# Substitutions in a nanobody designed against the protease Prp

The target was the ribosomal processing cysteine protease Prp from Bacillota.

Target sequence: MTRVTIFRQKGRIAGFSADGHTGFAEEGEDIVCSAVSAVTQTAVLGITEVLELPAAVEFDEARLYCMLEKGIAEAAWQKAELILETMAVGLRSIADSYGDYIKIIEREV

Starting nanobody, numbered sequentially along the chain: QVQLQESGGGSVQAGGSLRLSCVASGSNISLYIVDWYRQAPGKQRELVAGILGETVTRYGDFVKGRFTISRDNAKNTVYLQMDSLKPEDTAVYYCAARPFFGFSPEDAYWGHGTQVTVSS

Structure prediction before any mutation:
């Protein structure tokens, strides 16, 4: 099962953690893991490479973590928010179709 | 298809330094997550370092600040700077490229490896 935690600060999306599993899995698990990996990694690259904004990012074979850093100007924060909310829409679409393979939770931080 | 070629291996005394290079052709290396792995005889392959995009890096626990992964986009190359080398760092070092973090290492594009030998 792929687990995604979406982090919010006073209702504003600020980051996420995506945790999957390593190795081969059943076809449904592979599809979800690949889809979540693509959507979340694209969001991170949008923030760090396209917007060139600071973020705390950690990754390994089964995990991607991203959190926007403090001190980002409001205009830049709004652009990062757009990317992360777009990511969240994509993840919810995956979860709606593959609910047995992905769990999304939200956490105020 | 991306093709990878490692270089920079060799023999060095304990405490010494080596800089490994992973040169890509056929594609832009910056489009990939690039990892360095190593494998000593009779041991399983283990992660040394990885780079995602331009700035996000990771390291295996045994590295303990001794190695640094970096990239030079103009040369289409990923580097591994290896300092304070120990005999237990003796292994074949491989670079591997994959498009997303969720891809199995088996599905990555692999270089042929470069030997590093650290004598006491």
């Amino acid at each position: 099962m792929t687990r995604v935690t979406i982090f919010r600060q006073k209702g504003r999306i600020a980051g996420f953690s995506a945790d999957g599993h390593t190795g081969f899995a059943e076809e449904g698990e592979d599809i979800v893991c690949s889809a979540v990996s693509a959507v979340t990694q694209t969001a991170v690259l949008g923030i760090t490479e396209v917007l060139e904004l600071p973020a705390a990012v950690e990754f390994d074979e089964a995990r991607l973590y991203c959190m926007l850093e403090k001190g980002i100007a409001e205009a830049a924060w709004q652009k990062a928010e757009l990317i992360l909310e777009t990511m969240a829409v994509g993840l919810r679409s995956i979860a709606d179709s593959y609910g047995d393979y992905i769990k999304i939770i939200e956490r105020e931080v | 298809q991306v093709q990878l070629q490692e270089s920079g291996g060799g023999s060095v005394q304990a405490g010494g330094s080596l800089r490994l290079s992973c040169v890509a052709s056929g594609s832009n290396i910056s489009l990939y997550i690039v990892d360095w792995y190593r494998q000593a005889p009779g041991k399983q392959r283990e992660l040394v370092a990885g780079i995602l995009g331009e700035t996000v890096t990771r390291y295996g626990d045994f590295v303990k600040g001794r190695f640094t992964i970096s990239r030079d986009n103009a040369k289409n190359t990923v580097y591994l700077q290896m300092d304070s080398l120990k005999p237990e760092d003796t292994a074949v070092y491989y670079c591997a490229a994959r498009p997303f973090f969720g891809f199995s290492p088996e599905d990555a594009y692999w270089g042929h490896g470069t030997q590093v030998t650290v004598s006491s």

All structures and outcomes were computed, and none was measured in the laboratory.

## 1. D107Y

With D107Y included, the binder was predicted to track the starting design closely. Neither aspartate nor tyrosine at this CDR3 position made a lasting contact with Prp. The binder's Phe103 came to rest against target Ser34, without evident benefit, and the substitution was set aside.

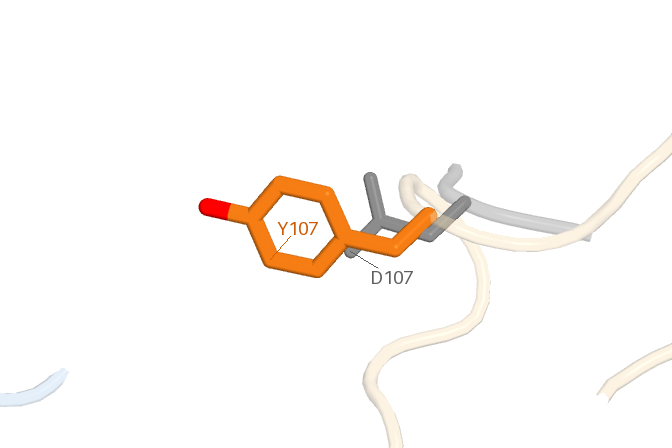
D107Y, with the old side chain in gray and the new in orange; target residues, blue in close-ups, are too distant to appear here. Only one of the repeated predictions is pictured each time, with dashes for its possible hydrogen bonds; the text follows the consensus of the predictions, so the two can differ.

## 2. F100L

The computed verdict on F100L was detrimental. Phe100 in CDR3 had lain against Ala38 on a target helix, and with leucine the binder could not be placed reliably. In this otherwise unchanged loop, the broad aromatic ring may have covered the small alanine better.

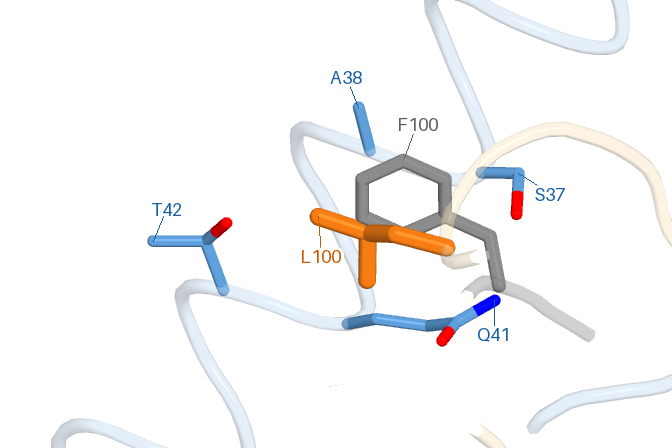
F100L beside target Ser37, Ala38, Gln41 and Thr42.

## 3. G102H

Predicted affinity following G102H turned out lower. Gly102 in CDR3 had grazed target Cys33, Ser37 and Glu61, whereas the variant had no well-defined binding position. Histidine may have crowded this close approach or restricted the loop's backbone.

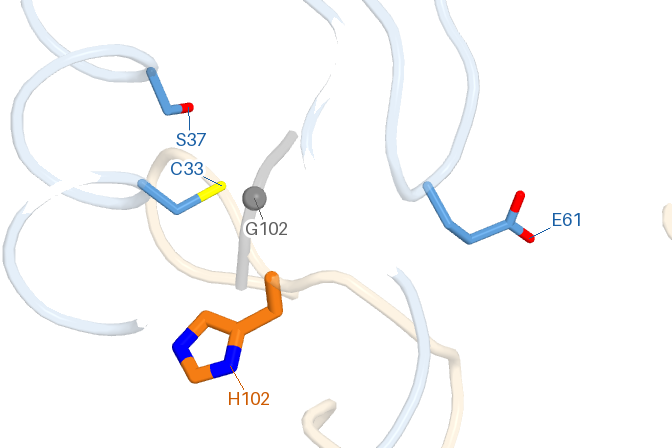
G102H beside target Cys33, Ser37 and Glu61.

## 4. L52I/V56W/G102N

With L52I/V56W/G102N included, the binder was expected to fall far below the starting design. In CDR2, Leu52 had met target Gln41 and Phe59, and Val56 had covered the target's strand residues Val57 and Phe59. With these and Gly102 replaced, no dependable complex emerged, and the loss could not be assigned to one substitution from this step.

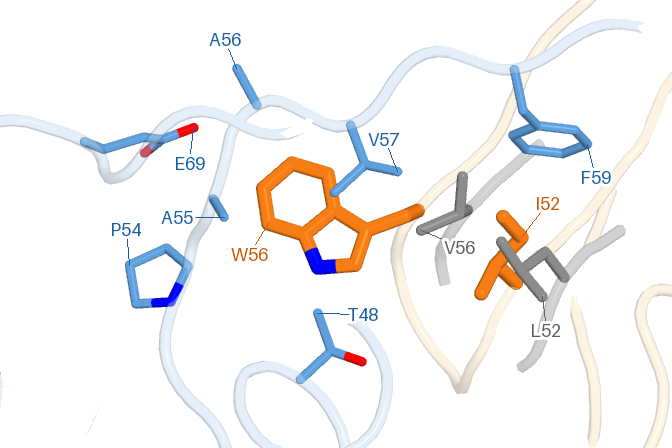
V56W and L52I among target residues including Thr48, Val57 and Phe59.

## 5. L52I

The modelled verdict on L52I alone was strongly detrimental. Leucine's fit against target Gln41 and Phe59 gave way to an uncertain placement of the binder. Isoleucine is the same size but branches nearer the backbone, which suggested that shape mattered here.

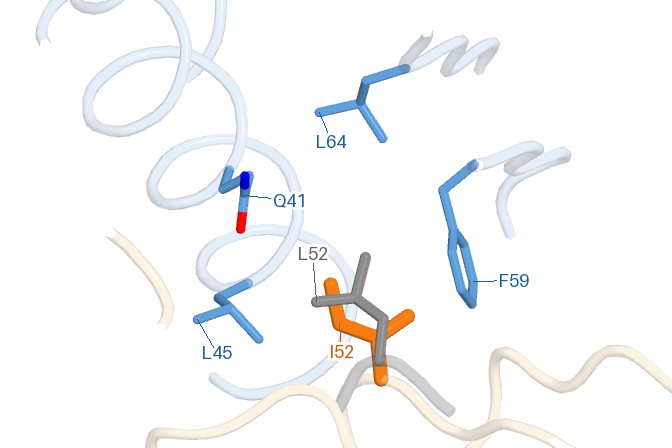
L52I beside target Gln41, Leu45, Phe59 and Leu64.

## 6. L52F/E54K/F101M

Computed affinity following L52F/E54K/F101M was essentially unchanged. The binder's Phe52 kept leucine's partners and also reached target Val44 and Leu45. Lys54 in CDR2 removed a like-charge pairing with target Glu49 while retaining the backbone hydrogen bond.

In CDR3, Met101 kept a backbone hydrogen bond to target Gln41, added one to Ser37, and lay against Gln41, Phe59 and Leu64. However, framework Tyr37 lost its hydrogen bond to target Glu61. Gains and losses may have cancelled, and the starting design was retained.

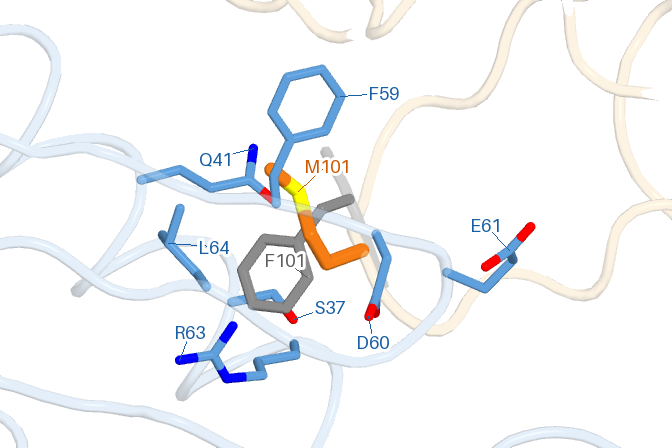
F101M among target residues including Ser37, Gln41, Phe59 and Leu64.

## 7. R58Y

Carrying R58Y, the binder was predicted to underperform the best design so far by a wide margin. Arg58 in CDR2 had rested on target Phe59 and Asp60, and the variant found no convincing orientation. A rigid, neutral ring may have suited this strand poorly compared with a flexible, positive side chain.

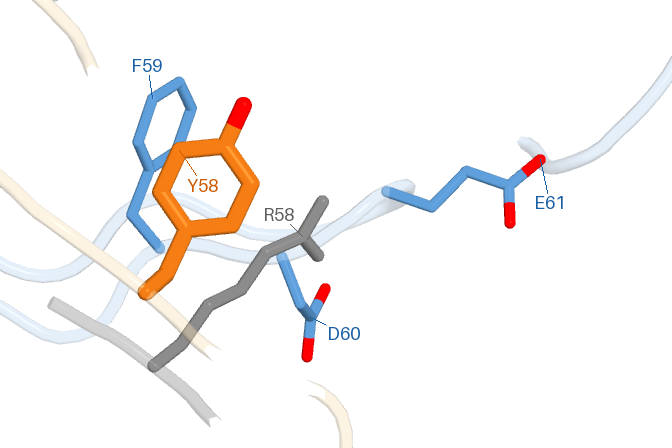
R58Y beside target Phe59, Asp60 and Glu61.

## 8. L52V

The computed verdict on L52V was severely detrimental, and the geometry of the complex became uncertain. Valine is shorter than leucine and, like isoleucine, β-branched. Both results suggested that reaching target Gln41 and Phe59 called for a side chain that branches farther out.

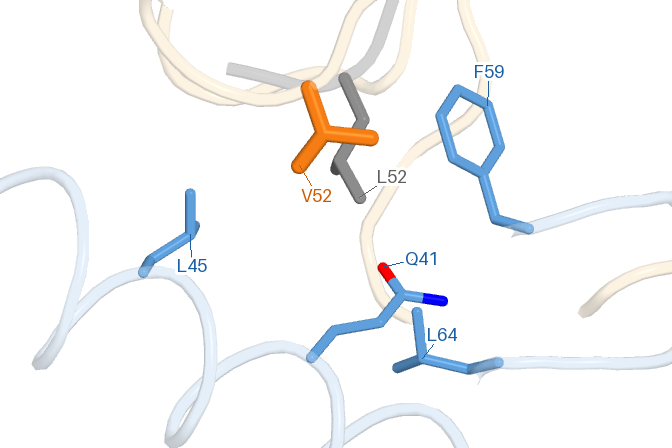
L52V beside target Gln41, Leu45, Phe59 and Leu64.

## 9. E106D

Predicted affinity following E106D stayed about the same. Shortening this CDR3 side chain removed a marginal contact with target Phe24. Elsewhere, binder Leu52 gained target Leu45 as a partner, while binder Tyr37 lost its hydrogen bond to target Glu61. The substitution was not kept.

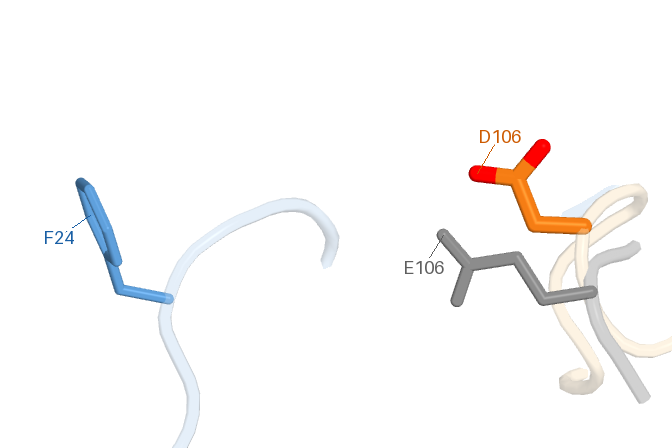
E106D beside target Phe24.

## 10. V56W/F100T/F101I

With V56W/F100T/F101I included, the binder was expected to trail the best design so far badly. A bulky tryptophan replaced the valine facing target Val57 and Phe59, while CDR3 lost the rings that had met target Ala38, Ser37 and Ala62 to Leu64. No reliable arrangement resulted, so the individual effects remained unresolved.

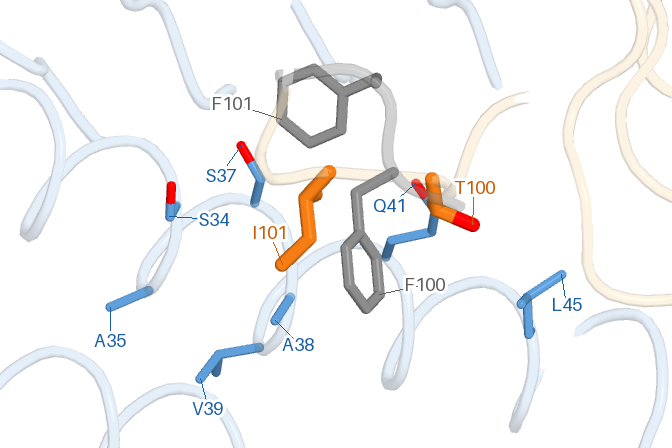
F101I and F100T, with the variant laid onto the earlier design's pose, near target Ser34, Ser37, Ala38 and Gln41.

## 11. F101M

The modelled verdict on F101M alone was inconsequential. Methionine exchanged the ring's contacts with target Ser37, Ala62, Arg63 and Leu64 for one with Phe59, while the backbone hydrogen bond to target Gln41 persisted. The ring therefore seemed dispensable, and the starting design remained the best so far.

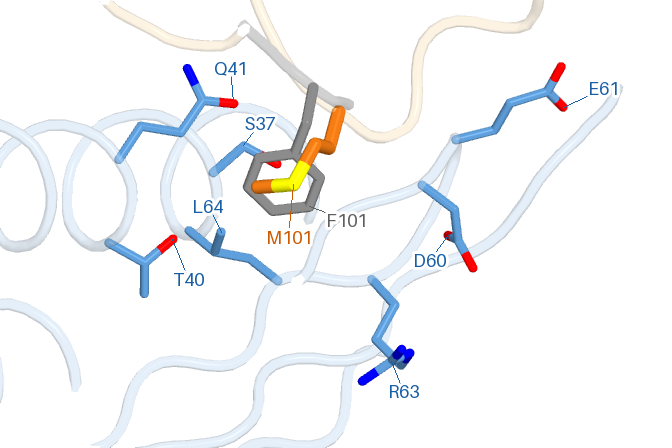
F101M among target residues including Ser37, Gln41, Arg63 and Leu64.

## 12. F100L/F101G/F103R

Predicted affinity following F100L/F101G/F103R turned out higher, making this the best design so far. Where Phe103 had lacked a stable partner, Arg103 formed a salt bridge with target Asp30 and hydrogen bonds to target His21, including its backbone. Gly101 kept the backbone bond to target Gln41, and Leu100 met target Leu45 in place of Ala38.

The binder shifted, its Leu52 trading target Gln41 for Leu45 and its Pro99 losing a backbone bond to Gln41. Since F100L alone had been detrimental, leucine apparently depended on the remodelled loop, although no single substitution could be credited.

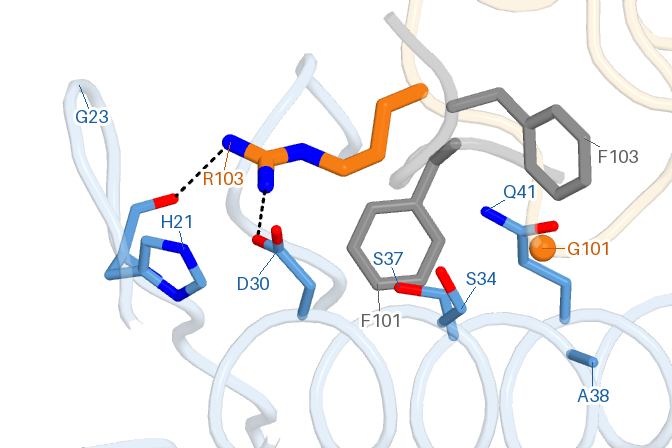
F101G and F103R, with the old binder laid onto the new pose, near target His21, Asp30, Ser34 and Gln41.

## 13. I51T/G53R/L100P

With I51T/G53R/L100P added, the binder was predicted to fall far short of the new best design. In CDR2, Ile51 had only brushed target Phe59, and Gly53 target Leu45 and Glu49; the binder's Leu100 had leaned on Leu45. The variant could not be positioned with confidence. Arginine's bulk, proline's rigidity or threonine's polarity could each have contributed.

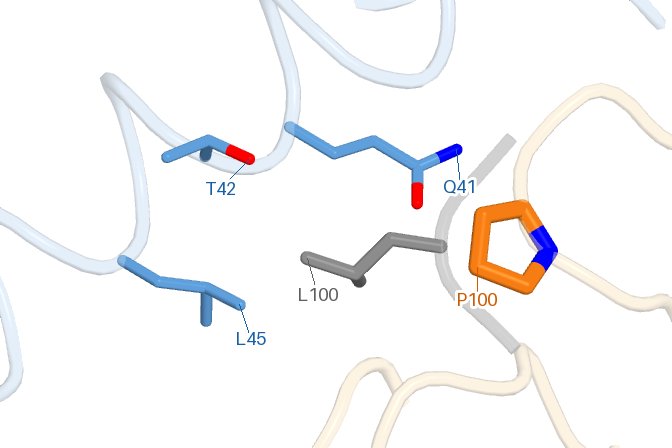
L100P beside target Gln41, Thr42 and Leu45.

## 14. E54N

The computed verdict on E54N was beneficial, and the substitution was carried forward. The binder's Glu54 had held a negative charge close to target Glu49. Asparagine preserved the packing and backbone hydrogen bond and added a further hydrogen bond to Glu49, plausibly replacing repulsion with attraction.

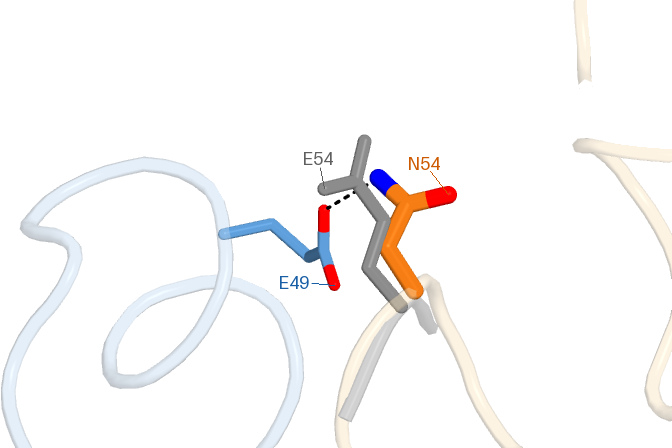
E54N beside target Glu49.

## 15. D35V

Modelled affinity following D35V turned out much lower. Asp35 in CDR1 had made only glancing contact with target Phe59, and valine made no persistent contact. This small difference did not explain so large a loss.

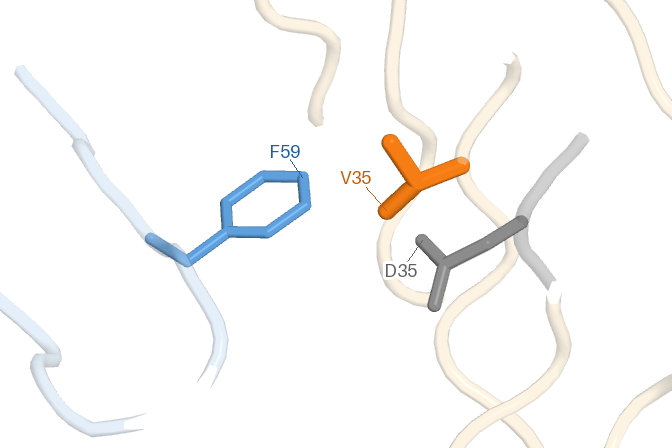
D35V beside target Phe59.

## 16. D107Y

With D107Y included, the binder was now predicted to outbind the best design so far, and the substitution was kept. Neither residue engaged Prp steadily, and binder Arg58 lost its contact with target Asp60, so the contacts left the gain unexplained. The same substitution had been neutral in step 1, suggesting a dependence on the surrounding sequence.

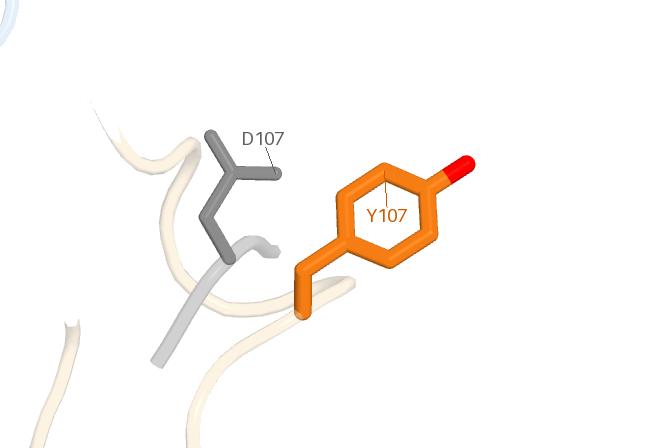
D107Y, with no target residue near enough to be drawn.

## 17. L52V/R58A/G101A

The computed verdict on L52V/R58A/G101A was strongly detrimental. Val52 and Ala58 both still touched target Phe59, but position 52 lost target Leu45. Gly101 had by now bonded through the backbone to target Ser34 and Gln41, whereas Ala101 kept only the latter.

The binder shifted, moving its Leu100 from target Leu45 to Ser34 and Ser37 and restoring its Pro99 bond to target Gln41. Uncovering Leu45 may have been costly, and step 8 cast suspicion on L52V, but the effects were not separated here.

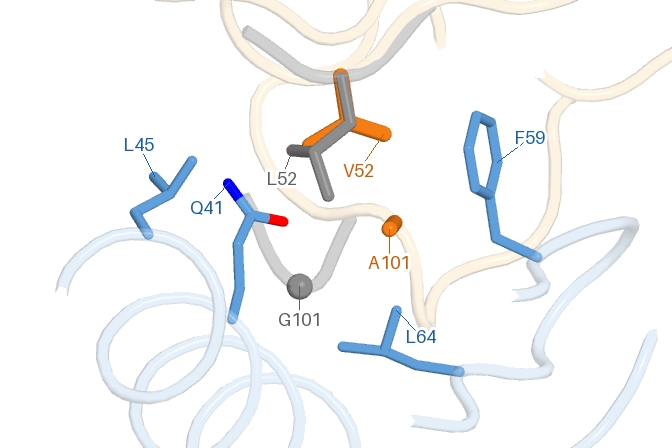
G101A and L52V, with the old binder laid onto the new pose, near target Gln41, Leu45, Phe59 and Leu64.

## The final design and the preferences of Prp

The best design overall came from step 16 and carried E54N/F100L/F101G/F103R/D107Y. It was predicted to bind far better than the start, with moderate confidence in the modelled interface.

Final sequence: QVQLQESGGGSVQAGGSLRLSCVASGSNISLYIVDWYRQAPGKQRELVAGILGNTVTRYGDFVKGRFTISRDNAKNTVYLQMDSLKPEDTAVYYCAARPLGGRSPEYAYWGHGTQVTVSS

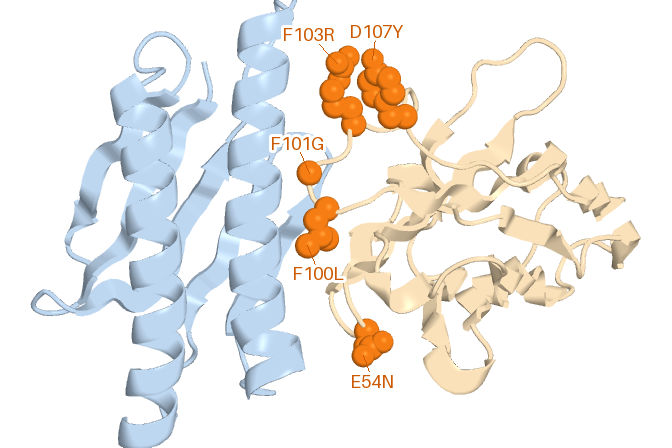
The final complex, with the target in pale blue, the binder in pale orange and the side chains that differ from the start as orange spheres.

The predictions favored hydrophobic cover for target Leu45, Val57 and Phe59, supplied by the binder's Leu52, Val56 and Leu100, with Arg58 also resting on Phe59. Around this patch they favored a neutral hydrogen-bonding residue at binder position 54, facing target Glu49. In CDR3, leucine at 100 was favored together with glycine at 101, whose backbone bonded to target Ser34 and Gln41, and arginine at 103, paired with target Asp30. Tyrosine at 107 helped only in the later background, for no evident structural reason.

The predictions disfavored β-branched residues at binder position 52, tyrosine at 58, histidine at 102, valine at 35, and leucine at 100 in the otherwise original loop.